Editing a nanobody against a STAS domain-containing protein

The target is a STAS domain-containing protein from Verrucomicrobiota.

Target sequence: MKQNLDITTGTLTVAFPGDVLSTNVDSLRQATFAALESPEIKNSAWMTLRLDLTAAKMVDSAGLNLIVSIIKAVKSRGGSVRATVGNPNVYRTFIFTRLDKQLELAQAA

Starting nanobody, numbered sequentially along the chain: QVQLVESGGGLAQAGGSLRLSCAASGRTSSIDRVAWFRQPPGKEREFVAAGYWDDDRTYYADSVKGRFTISRDNAKNTVYLQMNSLKPEDTAVYYCAAYAYVSAGSPERRLYWGQGTQVTVSS

Computed backbone of the complex, before any changes:
Amino acid sequence: MKQNLDITTGTLTVAFPGDVLSTNVDSLRQATFAALESPEIKNSAWMTLRLDLTAAKMVDSAGLNLIVSIIKAVKSRGGSVRATVGNPNVYRTFIFTRLDKQLELAQAA
Amino acid sequence: QVQLVESGGGLAQAGGSLRLSCAASGRTSSIDRVAWFRQPPGKEREFVAAGYWDDDRTYYADSVKGRFTISRDNAKNTVYLQMNSLKPEDTAVYYCAAYAYVSAGSPERRLYWGQGTQVTVSS
């Protein structure tokens, strides 16, 4: 998991390295929330979390629950989430589960 | 571009109140969200409150919930921070921020900052 903060665009980017599944979701959760709670990020002026999922071919129900948890944490400070997906199956999963109604969904070209 | 000018800072006693104003100018129709941040002496800038420009959703840091209220008057392009029950820990430079779209049809946004206004709360 990688992160980057751009204070000009007010964007915190969090990039997951691959699939988001029950087998790895605990590790992704721990890393993501440790970063969000770090003083460098928690206190910084970002208003958008860009969740880069372009490396994911699959996201299961545990992965979706993690993403919902991230949305709630970001919204609690007045922010919003923009998810970028590459794989068409992941994109359709967001649509079918209506997760696209809780974030800004973009498909990478 | 969006320009922001804060006012209303000053000295207060613990338990007192202050109201900060933030006047926005320029491309104010592009504003998506507004926020207040503060920088206490010797500390990093921290989130205080945020709200949407076009609806009533508001969000607060835990340390200020129930004491501070963000509001706006869109006819005047002005954002307010009502600070009640002030504590010495609220002493800081307070900054207004606007999160505005770069261009029509683009999801890209940029932060614009005011110059800050000093709030000092004595015990």

The structures and binding effects described here are all computed predictions, and none has been measured.

Does p.Tyr99Ala help or hurt?

Result: It is predicted to hurt. Tyr99, in the binder's CDR3 loop, lies against target Met47 and hydrogen bonds to target Thr48 and the backbone of Thr9. Alanine only grazes Met47. Binder Ala35 and Leu111 pick up contact with that methionine, but apparently cannot make up for the lost ring and hydroxyl. Tyrosine stays for now.

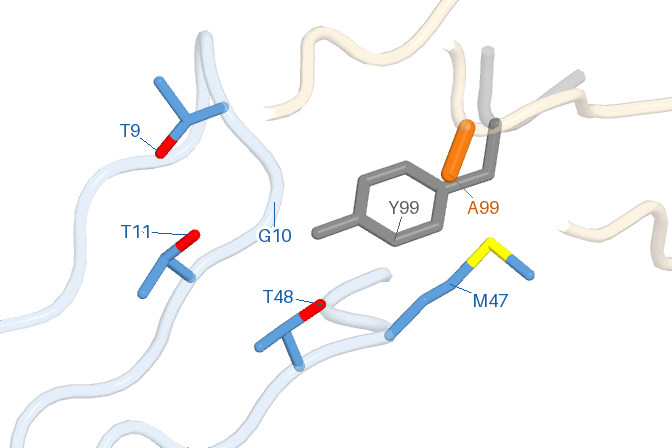
The p.Tyr99Ala edit near target Thr9, Met47 and Thr48, with the old side chain gray, the new one orange and target residues blue. Here and below, any dashes link polar atoms that lie close in one sampled model; some don't hold up in repeat predictions, and the text doesn't count them.

Is p.Pro107Glu beneficial, detrimental or neutral?

Result: Detrimental, according to the prediction. Pro107 in CDR3 only brushes target Arg82 and Glu104, yet with glutamate here the binder cannot be placed with confidence. Repulsion from Glu104 is one possibility, though such faint contacts do not settle the cause. Proline is kept.

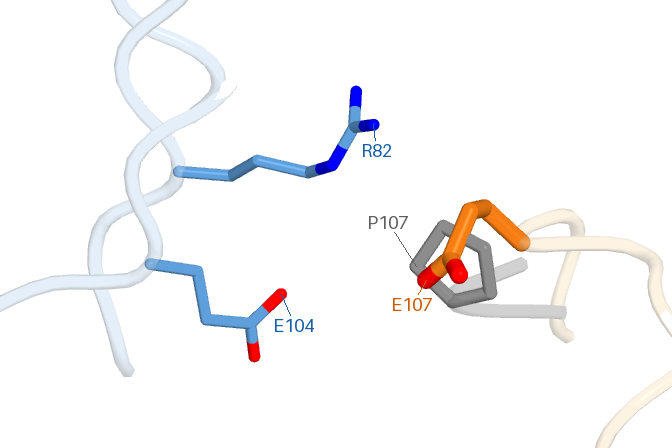
The p.Pro107Glu edit beside target Arg82 and Glu104.

Does the p.Tyr99Arg variant hold on to the target more tightly?

Result: Seemingly yes, its predicted grip tightens. Arginine keeps the hydrogen bond to target Thr48 and gives up the one to Thr9, bonding instead to Ser80 and the Met47 backbone, both previously partners of binder Arg33. Its long reach and hydrogen-donating tip seem to suit this cluster of oxygen atoms.

Nearby, binder Leu111 shifts its backbone pairing from target Thr8 to Thr9, while binder Arg110 bonds to the Thr8 backbone and rests on Thr9. This becomes the best design so far, and Arg99 is carried forward.

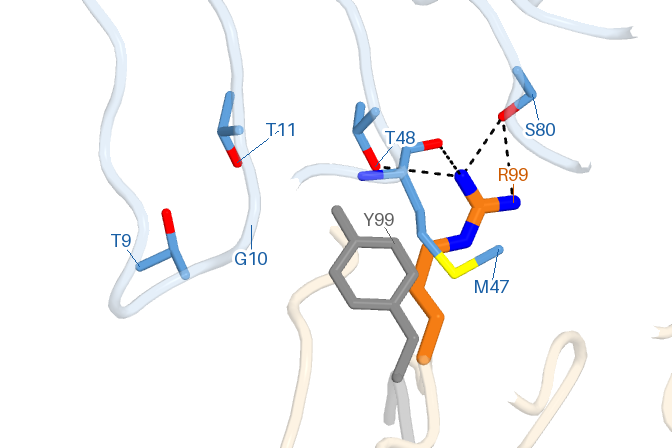
The p.Tyr99Arg edit with target Thr9, Met47, Thr48 and Ser80.

Should we worry that p.Leu111Tyr might wreck binding?

Result: Yes, binding is predicted to worsen sharply. Leu111 in CDR3 pairs its backbone with target Thr9 and nestles its side chain against Thr9, Gly10 and Met47. With tyrosine, no reliable binding arrangement emerges. A larger, rigid ring may fit poorly where the two backbones run so close, and the edit is dropped.

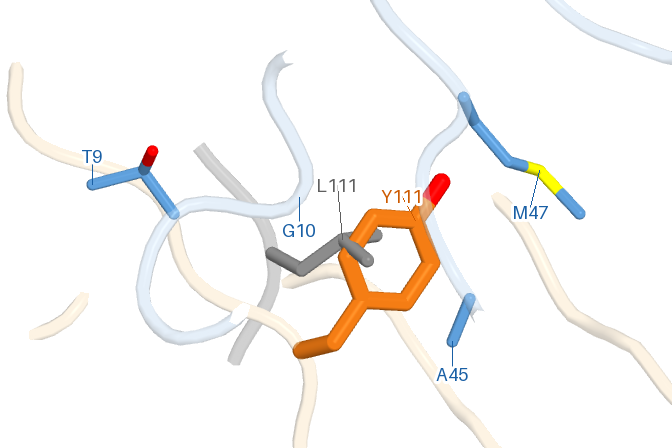
The p.Leu111Tyr edit among target Thr9, Gly10, Ala45 and Met47.

Is p.Arg99Leu likely to make the binder stickier toward the target?

Result: No, it is expected to be far less sticky than the best design so far, and its position on the target becomes uncertain. Leucine's side chain cannot make arginine's hydrogen bonds to target Thr48, Ser80 and the Met47 backbone. A greasy group alone seems a poor match for these polar partners.

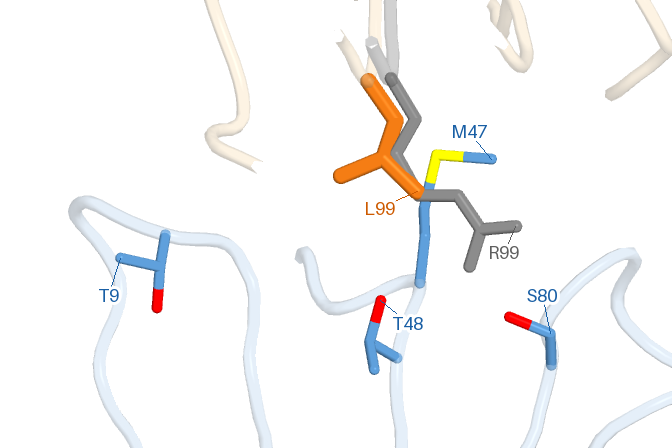
The p.Arg99Leu edit near target Met47, Thr48 and Ser80.

Does p.Leu111Gly help or hurt?

Result: It hurts badly in the prediction, leaving no trustworthy complex. Glycine could in principle still pair with the target Thr9 backbone, but it has no side chain to lay against Thr9, Gly10 and Met47. Leucine's bulk probably helps seat that pairing, and glycine may also loosen the loop.

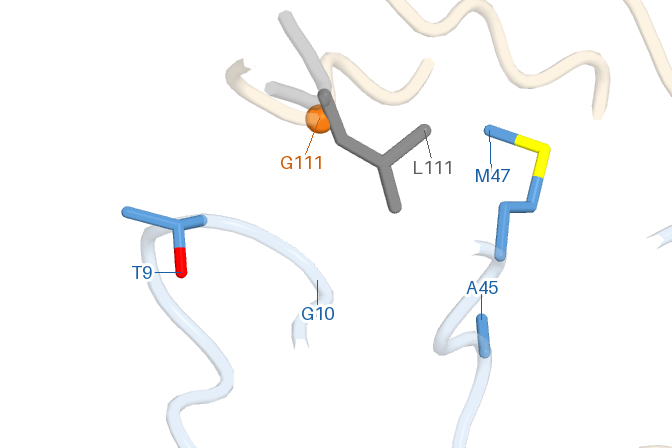
The p.Leu111Gly edit with target Thr9, Gly10, Ala45 and Met47.

Which label fits p.Leu111Ser: beneficial, detrimental or neutral?

Result: Strongly detrimental, as modelled, with the binder's placement again in doubt. Serine offers a side chain, but a short, polar one. It probably cannot cover target Gly10 and the nonpolar Met47 as leucine does.

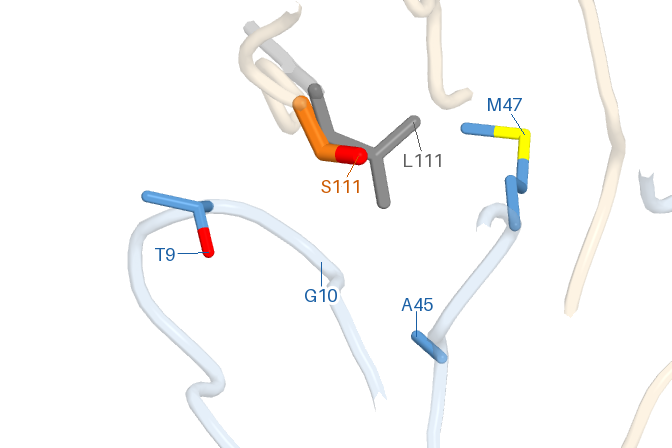
The p.Leu111Ser edit facing target Thr9, Gly10, Ala45 and Met47.

Does the p.Leu111Phe variant grip the target more firmly?

Result: Seemingly not; its predicted grip loosens greatly, and no convincing docked structure appears. Phenylalanine is hydrophobic like leucine and lacks tyrosine's hydroxyl, so greasiness is evidently not enough. Taken together, the replacements suggest that the space by target Thr9, Gly10 and Met47 calls for leucine's medium size and branched shape. Leu111 stays.

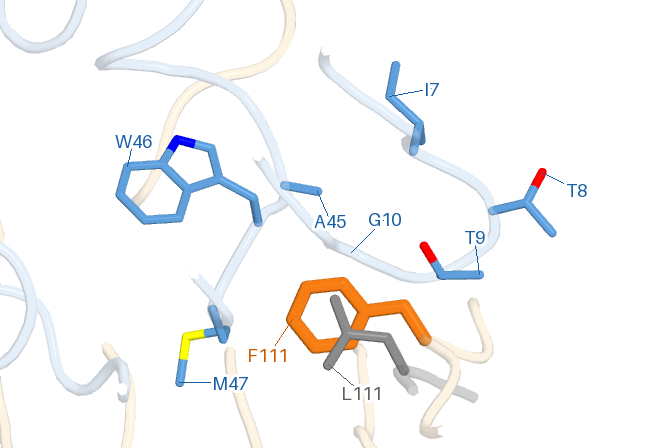
The p.Leu111Phe edit with target Ile7 through Gly10 and Ala45 through Met47.

Is there reason to fear that p.Arg33Thr spoils binding?

Result: Yes, binding is predicted to become much worse. Arg33 in CDR1 leans on target Met47 and hydrogen bonds to the Gly78 backbone. Threonine keeps the Met47 contact but loses the bond, presumably because it is too short.

The changes extend to CDR3, where binder Arg110 lets go of target Thr8 and Thr9, and binder Glu108 loses a salt bridge to target Arg50. The penalty may therefore reflect more than the local loss, and Arg33 is retained.

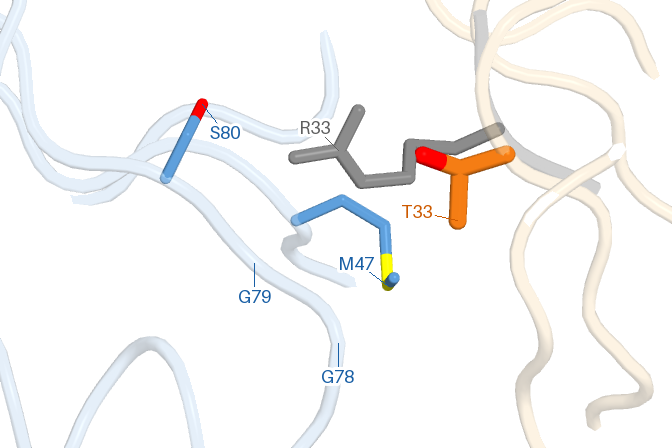
The p.Arg33Thr edit near target Met47, Gly78 and Ser80.

Is p.Tyr59Phe likely to make the binder stickier?

Result: Yes, it is predicted to be stickier. Tyr59 in CDR2 lies across target Lys75, Ser76, Arg77 and Gly78, at the end of a helix. Phenylalanine keeps all but the Lys75 contact, while the salt bridge from binder Glu108 to target Arg50 disappears.

The contacts alone do not explain the gain. Tyrosine's hydroxyl has no hydrogen bond to the target, so removing it may spare the cost of tucking away a polar group. With Arg99 and Phe59, this is now the best design so far.

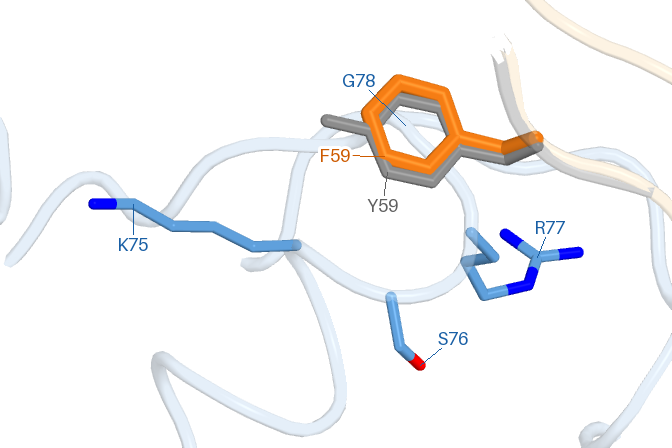
The p.Tyr59Phe edit against target Lys75, Ser76, Arg77 and Gly78.

Does p.Arg109Gly help or hurt?

Result: It is computed to hurt severely. Arg109 in CDR3 forms a salt bridge with Glu104 on a target strand. Glycine removes the positive charge, and the binder no longer settles into a dependable position. The charge pair probably anchors this part of the loop, though added flexibility could contribute too. Arg109 stays.

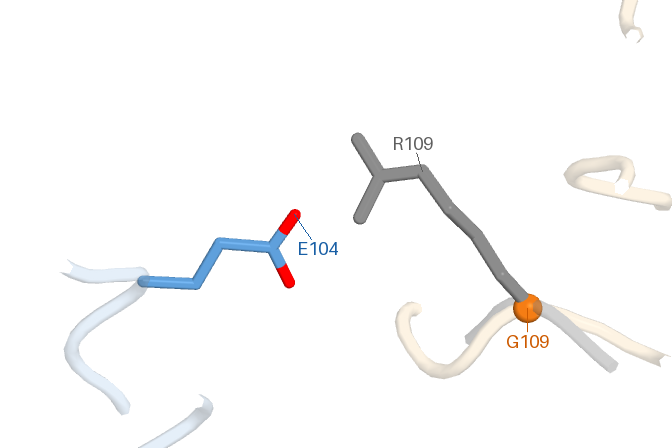
The p.Arg109Gly edit opposite target Glu104.

Would you call p.Pro107Arg beneficial, detrimental or neutral?

Result: Neutral, by the prediction. Like proline, arginine only skims target Arg82 and Glu104, forming no salt bridge of its own. Binder Glu108 regains its bridge to target Arg50 without clear benefit. Proline thus seems replaceable, which hints that glutamate's earlier trouble here involves its negative charge. With nothing gained, Pro107 remains.

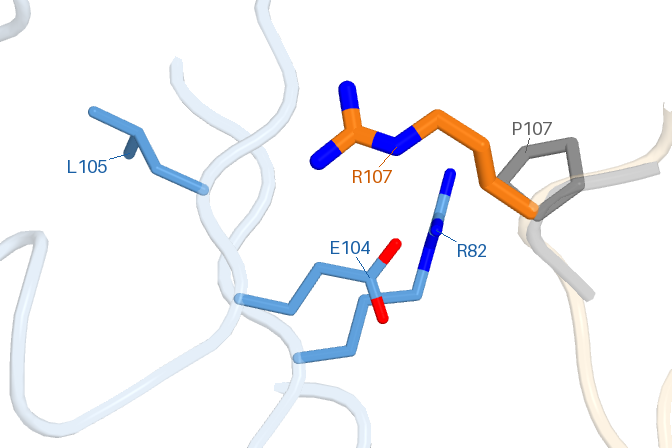
The p.Pro107Arg edit beside target Arg82, Glu104 and Leu105.

Does the p.Arg99Ser variant hold the target more tightly?

Result: Seemingly not; the modelled grip is far looser, and how the binder sits is unclear. Serine can hydrogen bond, but it is probably much too short to span target Thr48, Ser80 and the Met47 backbone as arginine does. This position appears to need reach as well as polarity.

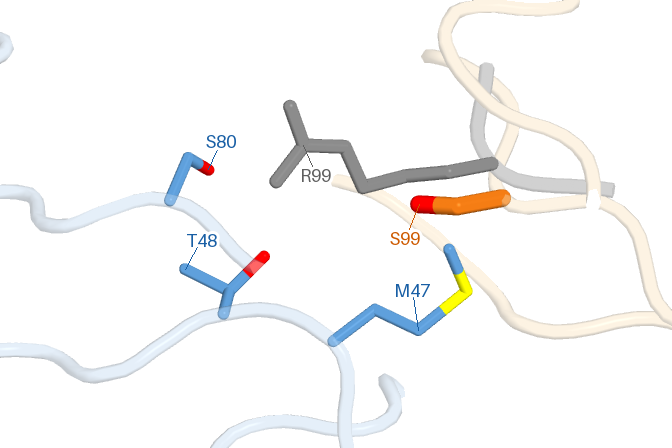
The p.Arg99Ser edit with target Met47, Thr48 and Ser80.

Should we be concerned that p.Glu108Leu might damage binding?

Result: No, it is predicted to leave binding about the same. In the best design so far, Glu108 in CDR3 has no lasting contact with the target. Leucine settles against target Arg82, while binder Trp113 loses a hydrogen bond to the target Thr8 backbone. These changes may cancel, or both may matter little. The edit is not adopted.

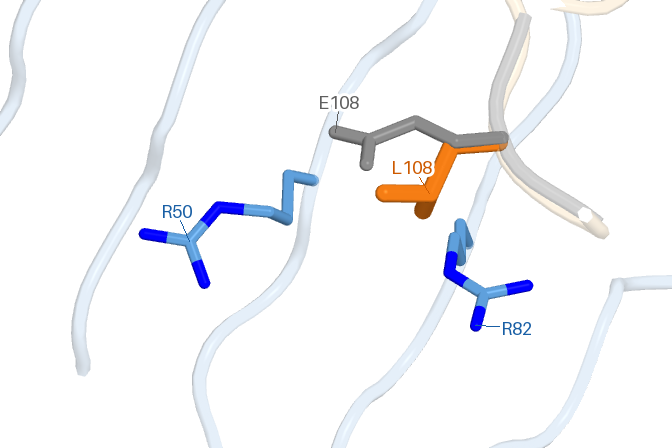
The p.Glu108Leu edit near target Arg50 and Arg82.

Is p.Arg99Tyr likely to make the binder cling better?

Result: No, it is expected to be much less sticky. This restores the original tyrosine while keeping Phe59. The ring rests on target Met47 and bonds to Thr48, but arginine's bonds to Ser80 and the Met47 backbone are gone, and binder Arg33 takes Ser80 back.

Binder Leu111 loses its backbone pairing with target Thr9 and touches Ala45. Binder Arg110 gives up its Thr8 bond and Thr9 contact, and merely leans on Thr8. This reversal suggests that Arg99, which is kept, also sets how the rest of CDR3 lines up.

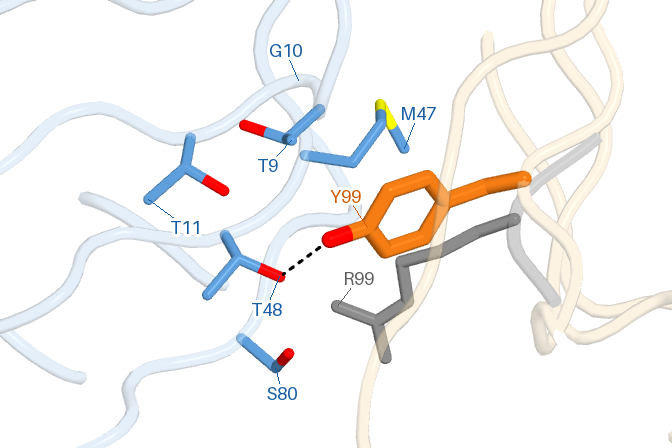
The p.Arg99Tyr edit among target Thr9, Met47, Thr48 and Ser80.

Does p.Ala50Pro help or hurt?

Result: It is predicted to hurt a great deal. Ala50 in CDR2 makes only glancing contact with target Met47, Arg77 and Gly78. Proline presses on Gly78, and binder Arg99 gains packing against Met47.

However, binder Leu111 slips its backbone pairing from target Thr9 back to Thr8 and meets Ala45, while binder Arg110 loses its hold on Thr8 and Thr9. Proline's constrained backbone may distort the binding face enough to shift CDR3. Alanine stays.

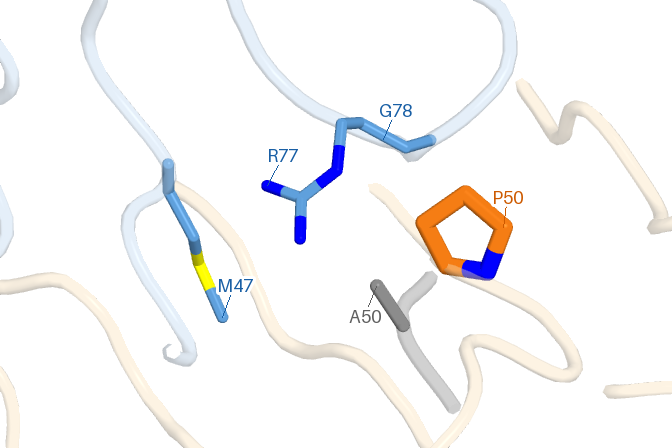
The p.Ala50Pro edit beside target Met47, Arg77 and Gly78.

Is p.Phe59Gly best labelled beneficial, detrimental or neutral?

Result: Highly detrimental in the prediction, which yields no credible bound arrangement. Glycine removes the ring that covers target Ser76, Arg77 and Gly78. Since both tyrosine and phenylalanine support a complex, a broad, flat side chain seems to be what this helix end needs. Phe59 is kept.

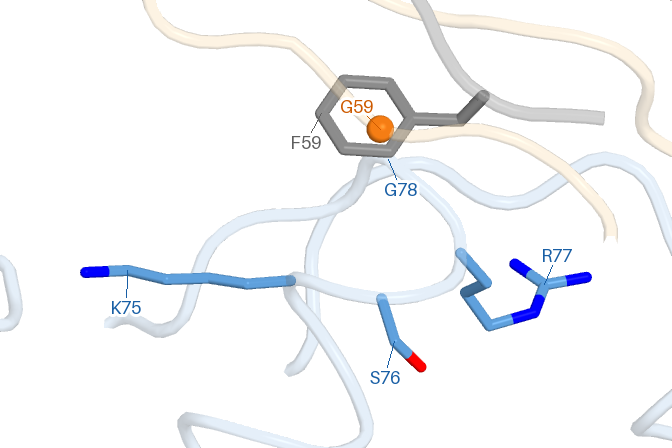
The p.Phe59Gly edit facing target Lys75 through Gly78.

Does the p.Arg33Asp variant hang on to the target more tightly?

Result: Seemingly not; its predicted hold weakens drastically, and the binder cannot be positioned reliably. Aspartate is short, like threonine, and its negative tip cannot donate arginine's hydrogen bond to the target Gly78 backbone. It is probably also a poor neighbour for target Met47, so Arg33 remains.

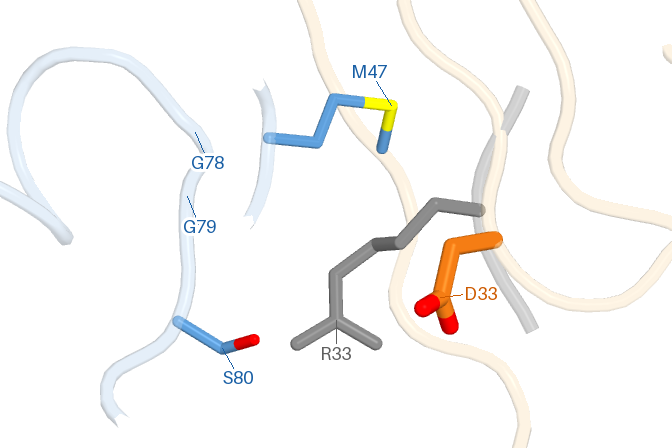
The p.Arg33Asp edit near target Met47, Gly78 and Ser80.

The best design overall is p.Tyr59Phe + p.Tyr99Arg. It is predicted to bind far better than the starting nanobody, with a confidently modelled interface.

Final sequence: QVQLVESGGGLAQAGGSLRLSCAASGRTSSIDRVAWFRQPPGKEREFVAAGYWDDDRTFYADSVKGRFTISRDNAKNTVYLQMNSLKPEDTAVYYCAARAYVSAGSPERRLYWGQGTQVTVSS

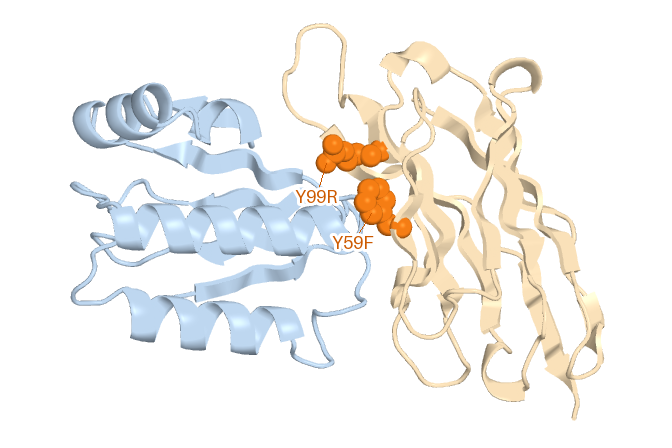
The whole final complex, with the target pale blue, the binder pale orange and the side chains that differ from the start as orange spheres.

For this target, the predictions favor long hydrogen-bond donors around its Met47. Binder Arg99 reaches that residue's backbone along with Thr48 and Ser80, while binder Arg33 lies on the methionine and bonds to Gly78. Shorter side chains fare poorly at both positions, and tyrosine at 99 falls short of arginine.

They also favor leucine at binder position 111, paired by its backbone with target Thr9, and an aromatic ring at 59, preferably phenylalanine, over target Ser76 to Gly78. Binder Arg109 supplies the positive charge for target Glu104. Arg110 and the framework residues Phe37, Phe47 and Trp113 complete the binder's side of the modelled interface, though none is tested by an edit.

The edits to avoid, on these predictions, are small or aromatic residues at binder position 111, glycine at 59 or 109, proline at 50 and glutamate at 107. Arginine at 107 and leucine at 108 appear tolerated but bring no gain.